Researcher: The target is a TetR family transcriptional regulator from Marinomonas: MQSETTTSLNQPIKPRRGRPKKQPNDSLDTKEALLRAGMLMLTESGFTLSGIDPILKSVGVPKGSFYHYFTSKEAFGLAVLERYRRYFEAKLDCFLLDDSFSPLERLQRFAHDAQEGIVHHEFKRGCLVGNLEQESSLLPDVFREQLQRTYQSWQTRVAACLLESQKLGEIHLHDGIEEASQAFWIGWEGAVHRARLVKSTQPLSLFMKFFIQAIQVKTH

The starting nanobody, numbered sequentially along its chain, is: EVQLVESGGGLVEAGGSLRLSCVASGLTFRIQAMAWFRQVPGQEREFVSHIDKFDGDTYYADSVKGRFTISRDNAKNAMYLQMNELKPDDTAVYYCAAWDDAFLAPYRPENYAFWGQGTQVTVSS

Computed backbone of the complex, before any changes:
């Protein structure tokens, strides 16, 4: 399906030939490629000090193509955050709504998958949302608002899973479900940061051990 | 280690249909995205279609939009490509590809670490 003969690139005017080999910069997939490269950048590095040039190089597009989709680096960052939120919510739903496992097992399976992922990427990647949170004092207020909405979305999902676990008798939190869900994410994000620092999954497994012990059924 | 095995290729007349299957085995929890590529001898591998694991987004090369449909079955660790209205230009070896990173652009073959051995599709005129 190559359309036309490719023209030579080292002369002022080339005879018409077939179309040059397609590059990923002239379709709807160019925006998605930029967003994915942005997600990679933000999980490995920071936002504030990063330029867009590495993203342009990794996708193979000129700067004009970037500004066709995003009016600024800040607009790009917010779009990356939104794209990551969609990805991560879908991932959470895949684990936390899997009726093949008890609710508590679903949470533990999410944590196990994250531990294997961080090892696979050699501890170079953290949580995009947690990384941006650390920069929030350097960013426009709209980033702070989006991060809070993202954490609220994640907390709602874990709270629903914990509520189901309580109805099945695995845990007993009374009216503390929302607080437990908040504590989960506060502790989980801290464990991710520490795992990257020490290049070990031990902080993640340690957090999960303590969290599960704190919420499991108590006998009176 | 992820292993990918394609099946469903064969000879078909123009206008016909084929359904390709790709079954993954091994450390399949690592697969975040799967794709089909095709290759004619002497040419570079051409992107055909891509599907994400969690949000299920699909992408198609312009040459196959409307004729090909990608799908997956997570319970079977399988991906499918329904190919309708086949043309002689669709003749190629079709490769299943996978990657354990959801953050890479779907259209570039260098972004996929795991590949099947390919299945031949031949469309006679």

Modeller: None of these binders has been made or tested, so all structures and outcomes are predictions.

Researcher: Is Arg30→Tyr + Asp52→Val in the nanobody bad news for binding?

Modeller: Yes, the prediction is very bad news, and the starting design remains the parent. In that design, Asp52 in CDR2 forms a salt bridge with target Arg36, while Arg30 in CDR1 only grazes target His120. Losing the bridge may hurt, but the variant cannot be placed reliably on the target, and neither change can be singled out.

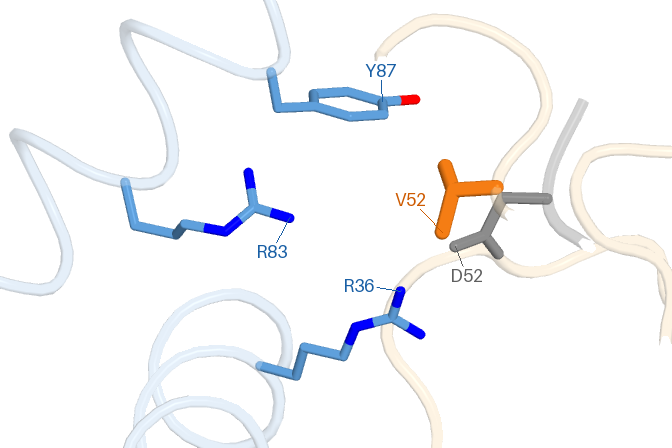
Asp52→Val is shown with the old side chain in gray, the new one in orange, and target Arg36, Arg83 and Tyr87 in blue. Only one of the repeated predictions is pictured each time, with dashes for its possible hydrogen bonds; the discussion ignores those that don't recur across predictions.

Researcher: Any binding penalty from Ala105→Gln + Tyr107→Asn?

Modeller: None; it is a predicted bonus, and this becomes the parent. In CDR3, Gln105 keeps alanine's contact with target Ala33 and adds a hydrogen bond to its backbone. Tyr107 lies against target Asp29, whereas Asn107 just brushes target Leu28. The binder shifts, bringing its Pro106 against target Leu28 and Arg36. Both the hydrogen bond and the new packing may help.

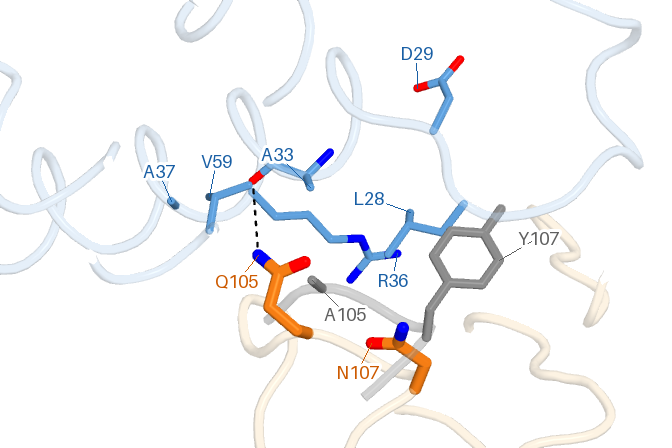
Ala105→Gln + Tyr107→Asn is shown with target Leu28, Asp29, Ala33 and Arg36.

Researcher: Evaluate Asp57→Ser + Gln105→Ala against the parent.

Modeller: It is predicted to underperform, so the parent stays. Asp57 in CDR2 bridges to target Arg83 and Arg86, and Gln105 bonds to target Ala33; neither smaller replacement keeps a stable contact. The binder also moves, separating its Asp52 from target Arg36. These losses come together, so their individual costs are unclear.

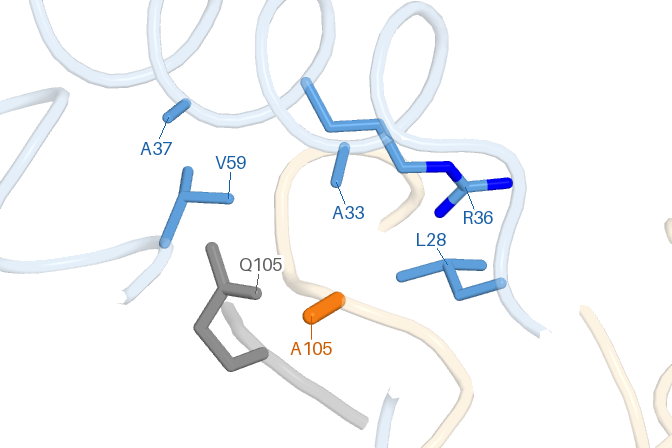
Gln105→Ala is shown with target Leu28, Ala33, Arg36 and Ala37.

Researcher: Compare Phe29→Ser + Gln32→Arg with the parent: which binds more tightly?

Modeller: The variant does in the predictions, and both CDR1 changes are carried forward. Ser29 gives up phenylalanine's packing against target Glu116 and only skims target Asp113. Gln32 hardly reaches target Tyr87, but Arg32 forms a salt bridge with target Asp113, which may outweigh its proximity to the positive target Lys91. In the adjusted pose, binder Tyr59 and Asn107 gain hydrogen bonds to target Arg83 and Ser27, respectively.

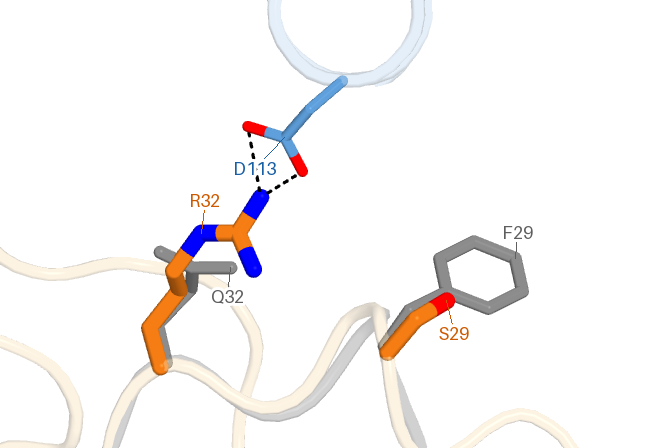
Phe29→Ser + Gln32→Arg is shown near target Asp113, with the old binder laid onto the new pose.

Researcher: Is Phe54→Lys + Asp55→Val bad news for binding?

Modeller: Yes, predicted binding is far worse, so neither is kept. Phe54 in CDR2 nestles against target Tyr87, Ala90, Lys91, Cys94 and Phe95, and lysine retains only the Cys94 contact. Val55 trades a salt bridge with target Arg83 for packing against target Ala90. A flexible, charged chain probably suits this largely hydrophobic patch less than a ring does, though either change could contribute.

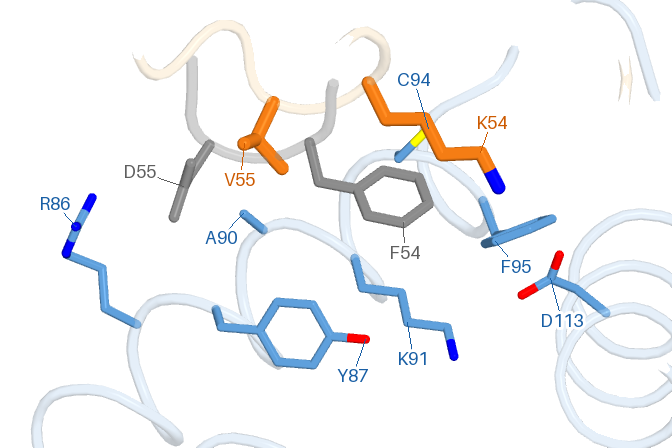
Phe54→Lys + Asp55→Val is shown with target Tyr87, Ala90, Lys91, Cys94 and Phe95.

Researcher: Any binding penalty from Asp55→Trp + Asp57→Ile?

Modeller: Yes, a predicted penalty, and the parent stands. Both aspartates pair with target Arg83, and Asp57 also with target Arg86. Trp55 instead rests against target Arg83, Arg86 and Tyr87, while Ile57 finds no lasting partner. The binder shifts and loses the recently gained hydrogen bonds from its Tyr59 and Asn107. The added packing apparently fails to compensate.

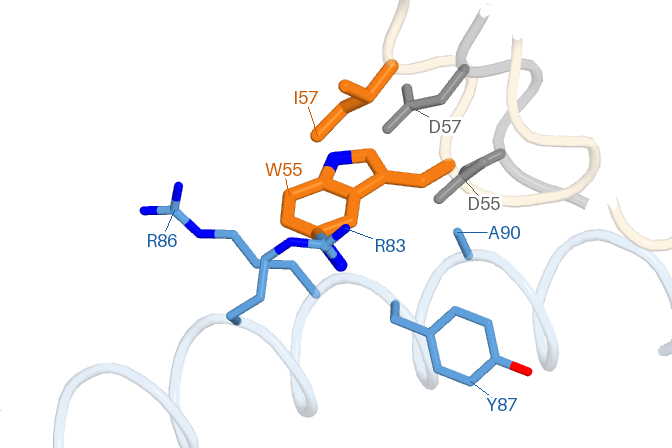
Asp55→Trp + Asp57→Ile is shown with target Arg83, Arg86, Tyr87 and Ala90.

Researcher: How does Asp55→Phe + Phe103→Asn compare with the parent?

Modeller: It is expected to underperform badly and is dropped. In the parent, Asp55 pairs with target Arg83, and Phe103 in CDR3 sits among target Met39, Leu40, Tyr84 and Tyr87. A small amide probably fills that hydrophobic site poorly, but the variant has no trustworthy pose from which to read contacts.

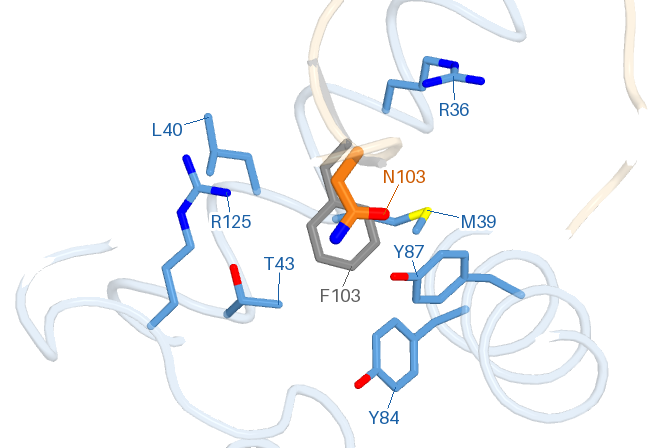
Phe103→Asn is shown with target Met39, Leu40, Tyr84 and Tyr87.

Researcher: Which binds more tightly, Phe103→Glu alone or the parent?

Modeller: The parent, by a wide predicted margin, so it stays. Glu103 touches target Met39, Leu40 and Thr43 and forms a salt bridge with target Arg125, but loses both target tyrosines. The pose changes too, taking binder Asp100 off target His120. This single change suggests that a new charge pair cannot replace the aromatic packing.

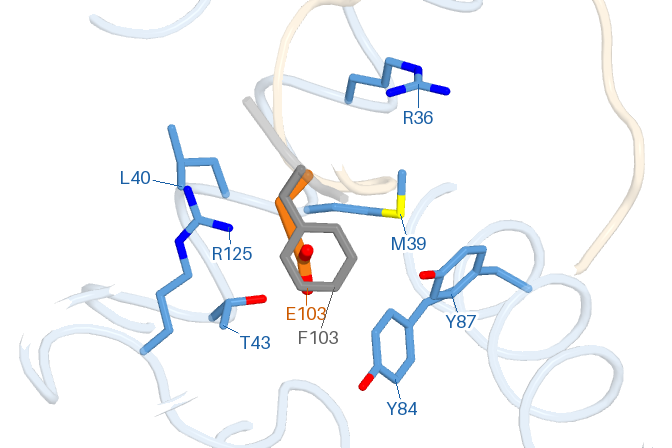
Phe103→Glu is shown with target Met39, Leu40, Thr43, Tyr84, Tyr87 and Arg125.

Researcher: Is Asp55→Tyr + Tyr59→Asn bad news for binding?

Modeller: No, the prediction is neither good nor bad, and the parent is retained. Tyr55 replaces the salt bridge with packing against target Arg83, Arg86 and Ala90, plus a hydrogen bond to that Arg86. Also in CDR2, Asn59 keeps contact with target Leu28 but loses tyrosine's hydrogen bonds to target Glu32 and Arg83. Gains and losses may cancel.

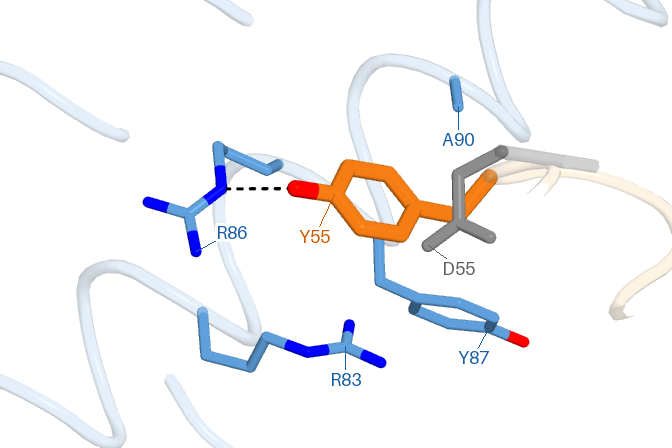
Asp55→Tyr is shown with target Arg83, Arg86, Tyr87 and Ala90.

Researcher: Any binding penalty from Gln105→Asn?

Modeller: Yes, a computed penalty, so glutamine stays. Gln105 touches target Ala33 and hydrogen-bonds to its backbone, whereas Asn105 holds no consistent contact. Asparagine offers the same amide on a chain one carbon shorter, so reach probably matters here.

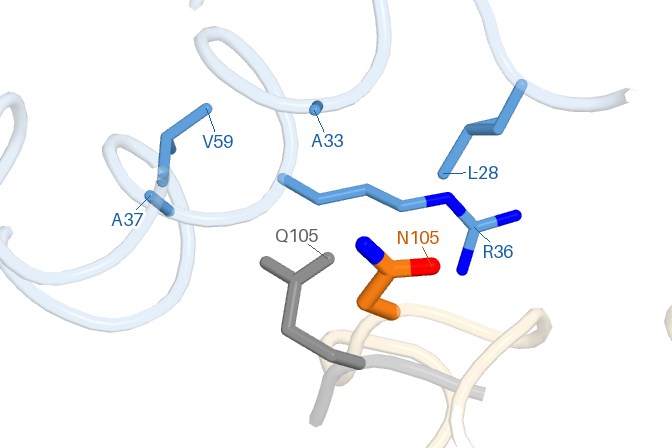
Gln105→Asn is shown with target Leu28, Ala33, Arg36 and Ala37.

Researcher: Evaluate Asp57→Tyr against the parent.

Modeller: It is predicted to outperform the parent and takes its place. Tyr57 leaves aspartate's partners, target Arg83 and Arg86, to lie against target Glu32. As the binder moves, its Tyr59 loses its hydrogen bonds, and its framework Asp62 approaches the like-charged target Asp29. These contacts do not readily explain the gain.

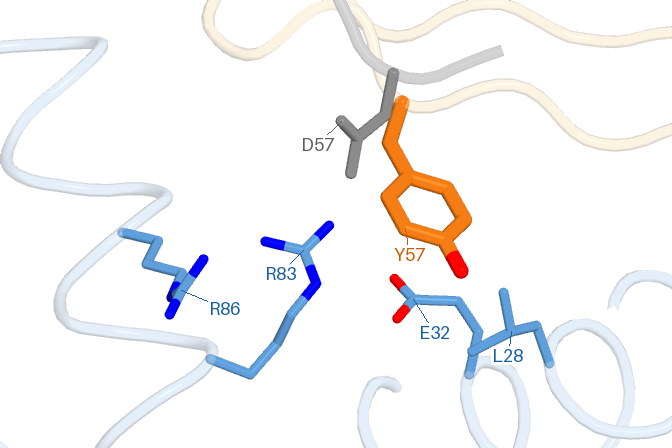
Asp57→Tyr is shown with target Leu28, Glu32, Arg83 and Arg86.

Researcher: Compare Asp101→Gln + Ala102→Trp with the parent: which binds more tightly?

Modeller: The parent is predicted to bind far better and is kept. In CDR3, Gln101 still touches target His121 but loses the salt bridge to target Arg125. Trp102 preserves the backbone hydrogen bond to target Arg36 and adds packing against target Met39, Tyr84 and Tyr87, while binder Phe103 loses those tyrosines. The bulky ring may compete with its neighbour, although the lost bridge could also be responsible.

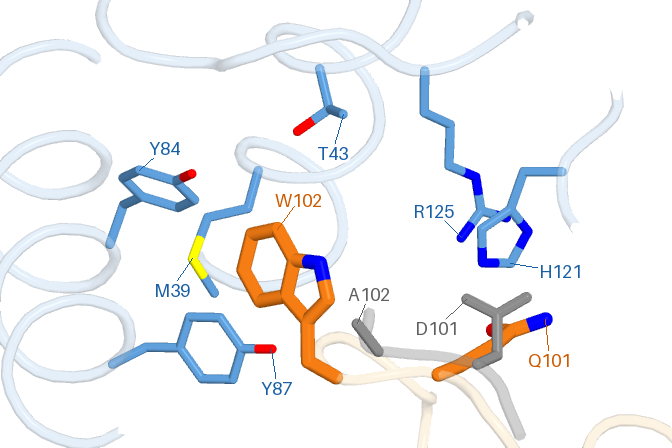
Asp101→Gln + Ala102→Trp is shown with target Met39, Tyr84, Tyr87, His121 and Arg125.

Researcher: Is Asp52→Glu + Leu104→Trp bad news for binding?

Modeller: Yes, modelled binding is worse, and the parent holds. Asp52 now pairs with target Arg36 and Arg83, but the longer glutamate keeps only the first. In CDR3, Leu104 grazes target Arg36 and Leu40, while Trp104 makes a backbone hydrogen bond to the former and packs against the latter. Placing the charge well may matter more than those additions, but the effects are not separated.

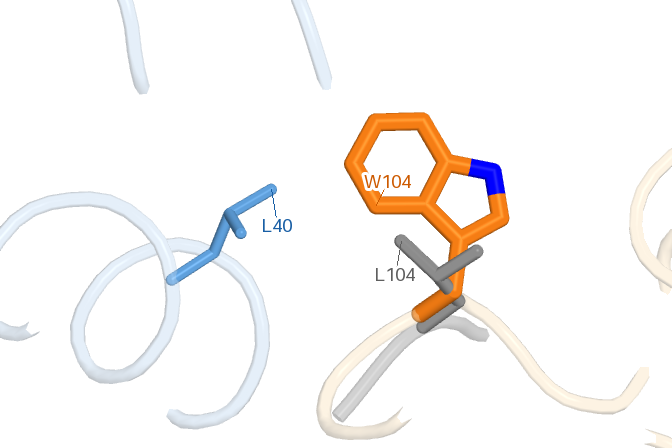
Leu104→Trp is shown near target Leu40, with the old binder laid onto the new pose.

Researcher: Any binding penalty from Phe103→Gln?

Modeller: Yes, a large predicted one, so phenylalanine stays. Gln103 retains target Met39 and Thr43 and hydrogen-bonds to the threonine, but loses target Leu40, Tyr84 and Tyr87. Since a neutral replacement also fares badly, the missing hydrophobic ring is a likelier explanation than charge alone.

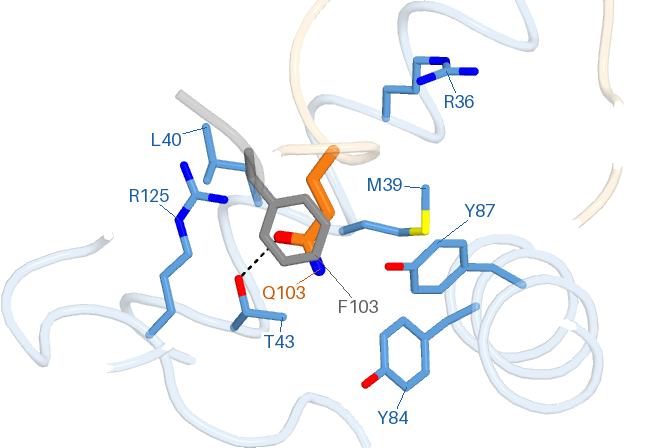
Phe103→Gln is shown with target Met39, Leu40, Thr43, Tyr84 and Tyr87.

Researcher: Evaluate Asp101→Leu + Phe103→Glu against the parent.

Modeller: It is predicted to fall far short, and neither change is kept. Leu101 lies against target His121 and Arg125 but cannot form aspartate's salt bridge. Glu103 pairs with that arginine instead, while losing target Thr43, Tyr84 and Tyr87. Relocating the acid does not appear to make up for the ring.

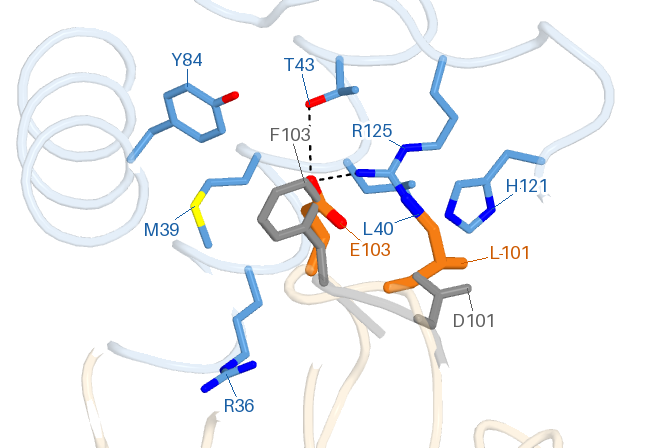
Asp101→Leu + Phe103→Glu is shown with target Met39, Leu40, Tyr84, His121 and Arg125.

Researcher: Which binds more tightly, Tyr57→Asn or the parent?

Modeller: Neither; they look equivalent in the predictions, so tyrosine remains. Asn57 gives up the packing against target Glu32 and only brushes that residue and target Arg36 and Arg83, while binder Pro106 gains contact with target Arg36. The earlier improvement at position 57 therefore seems not to require a ring.

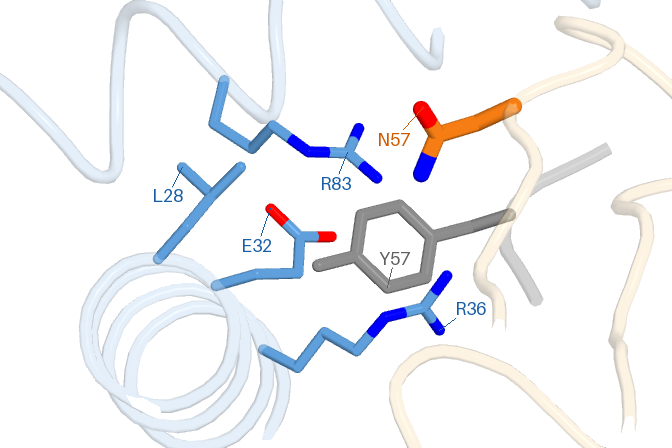
Tyr57→Asn is shown with target Leu28, Glu32, Arg36 and Arg83.

Researcher: Which design is best overall?

Modeller: The one carrying Phe29→Ser + Gln32→Arg + Asp57→Tyr + Ala105→Gln + Tyr107→Asn. It has a confidently modelled interface and is predicted to bind far better than the start: EVQLVESGGGLVEAGGSLRLSCVASGLTSRIRAMAWFRQVPGQEREFVSHIDKFDGYTYYADSVKGRFTISRDNAKNAMYLQMNELKPDDTAVYYCAAWDDAFLQPNRPENYAFWGQGTQVTVSS

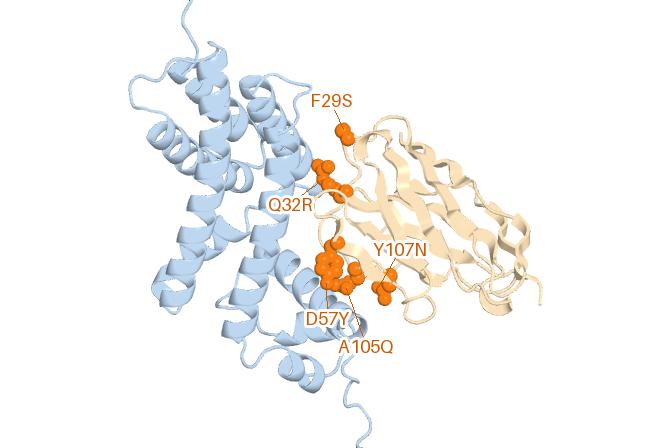
The final complex is shown with the target in pale blue, the binder in pale orange, and side chains that differ from the start as orange spheres.

Researcher: What does this target want from a binder?

Modeller: The predictions favor two aromatic anchors on the target's helices. Binder Phe103, against target Met39, Leu40, Thr43, Tyr84 and Tyr87, has the clearest support. Binder Phe54 covers the patch from target Tyr87 to Phe95, though its evidence comes from a paired change. Binder position 105 favors glutamine, apparently long enough to reach the backbone of target Ala33.

Around these, the favored design matches charges: binder Asp52 with target Arg36 and Arg83, binder Asp101 with target Arg125, and binder Arg30 and Arg32 with target Asp113. No variant isolates any of these. Other salt bridges seem dispensable: binder position 57 does well with neutral tyrosine or asparagine, and position 55 accepts tyrosine alongside Tyr59→Asn.

Above all, the predictions argue against polar or charged replacements for the binder's anchors. They also disfavor shortening its Gln105 and, less certainly, crowding its Phe103 with a bulky side chain at position 102.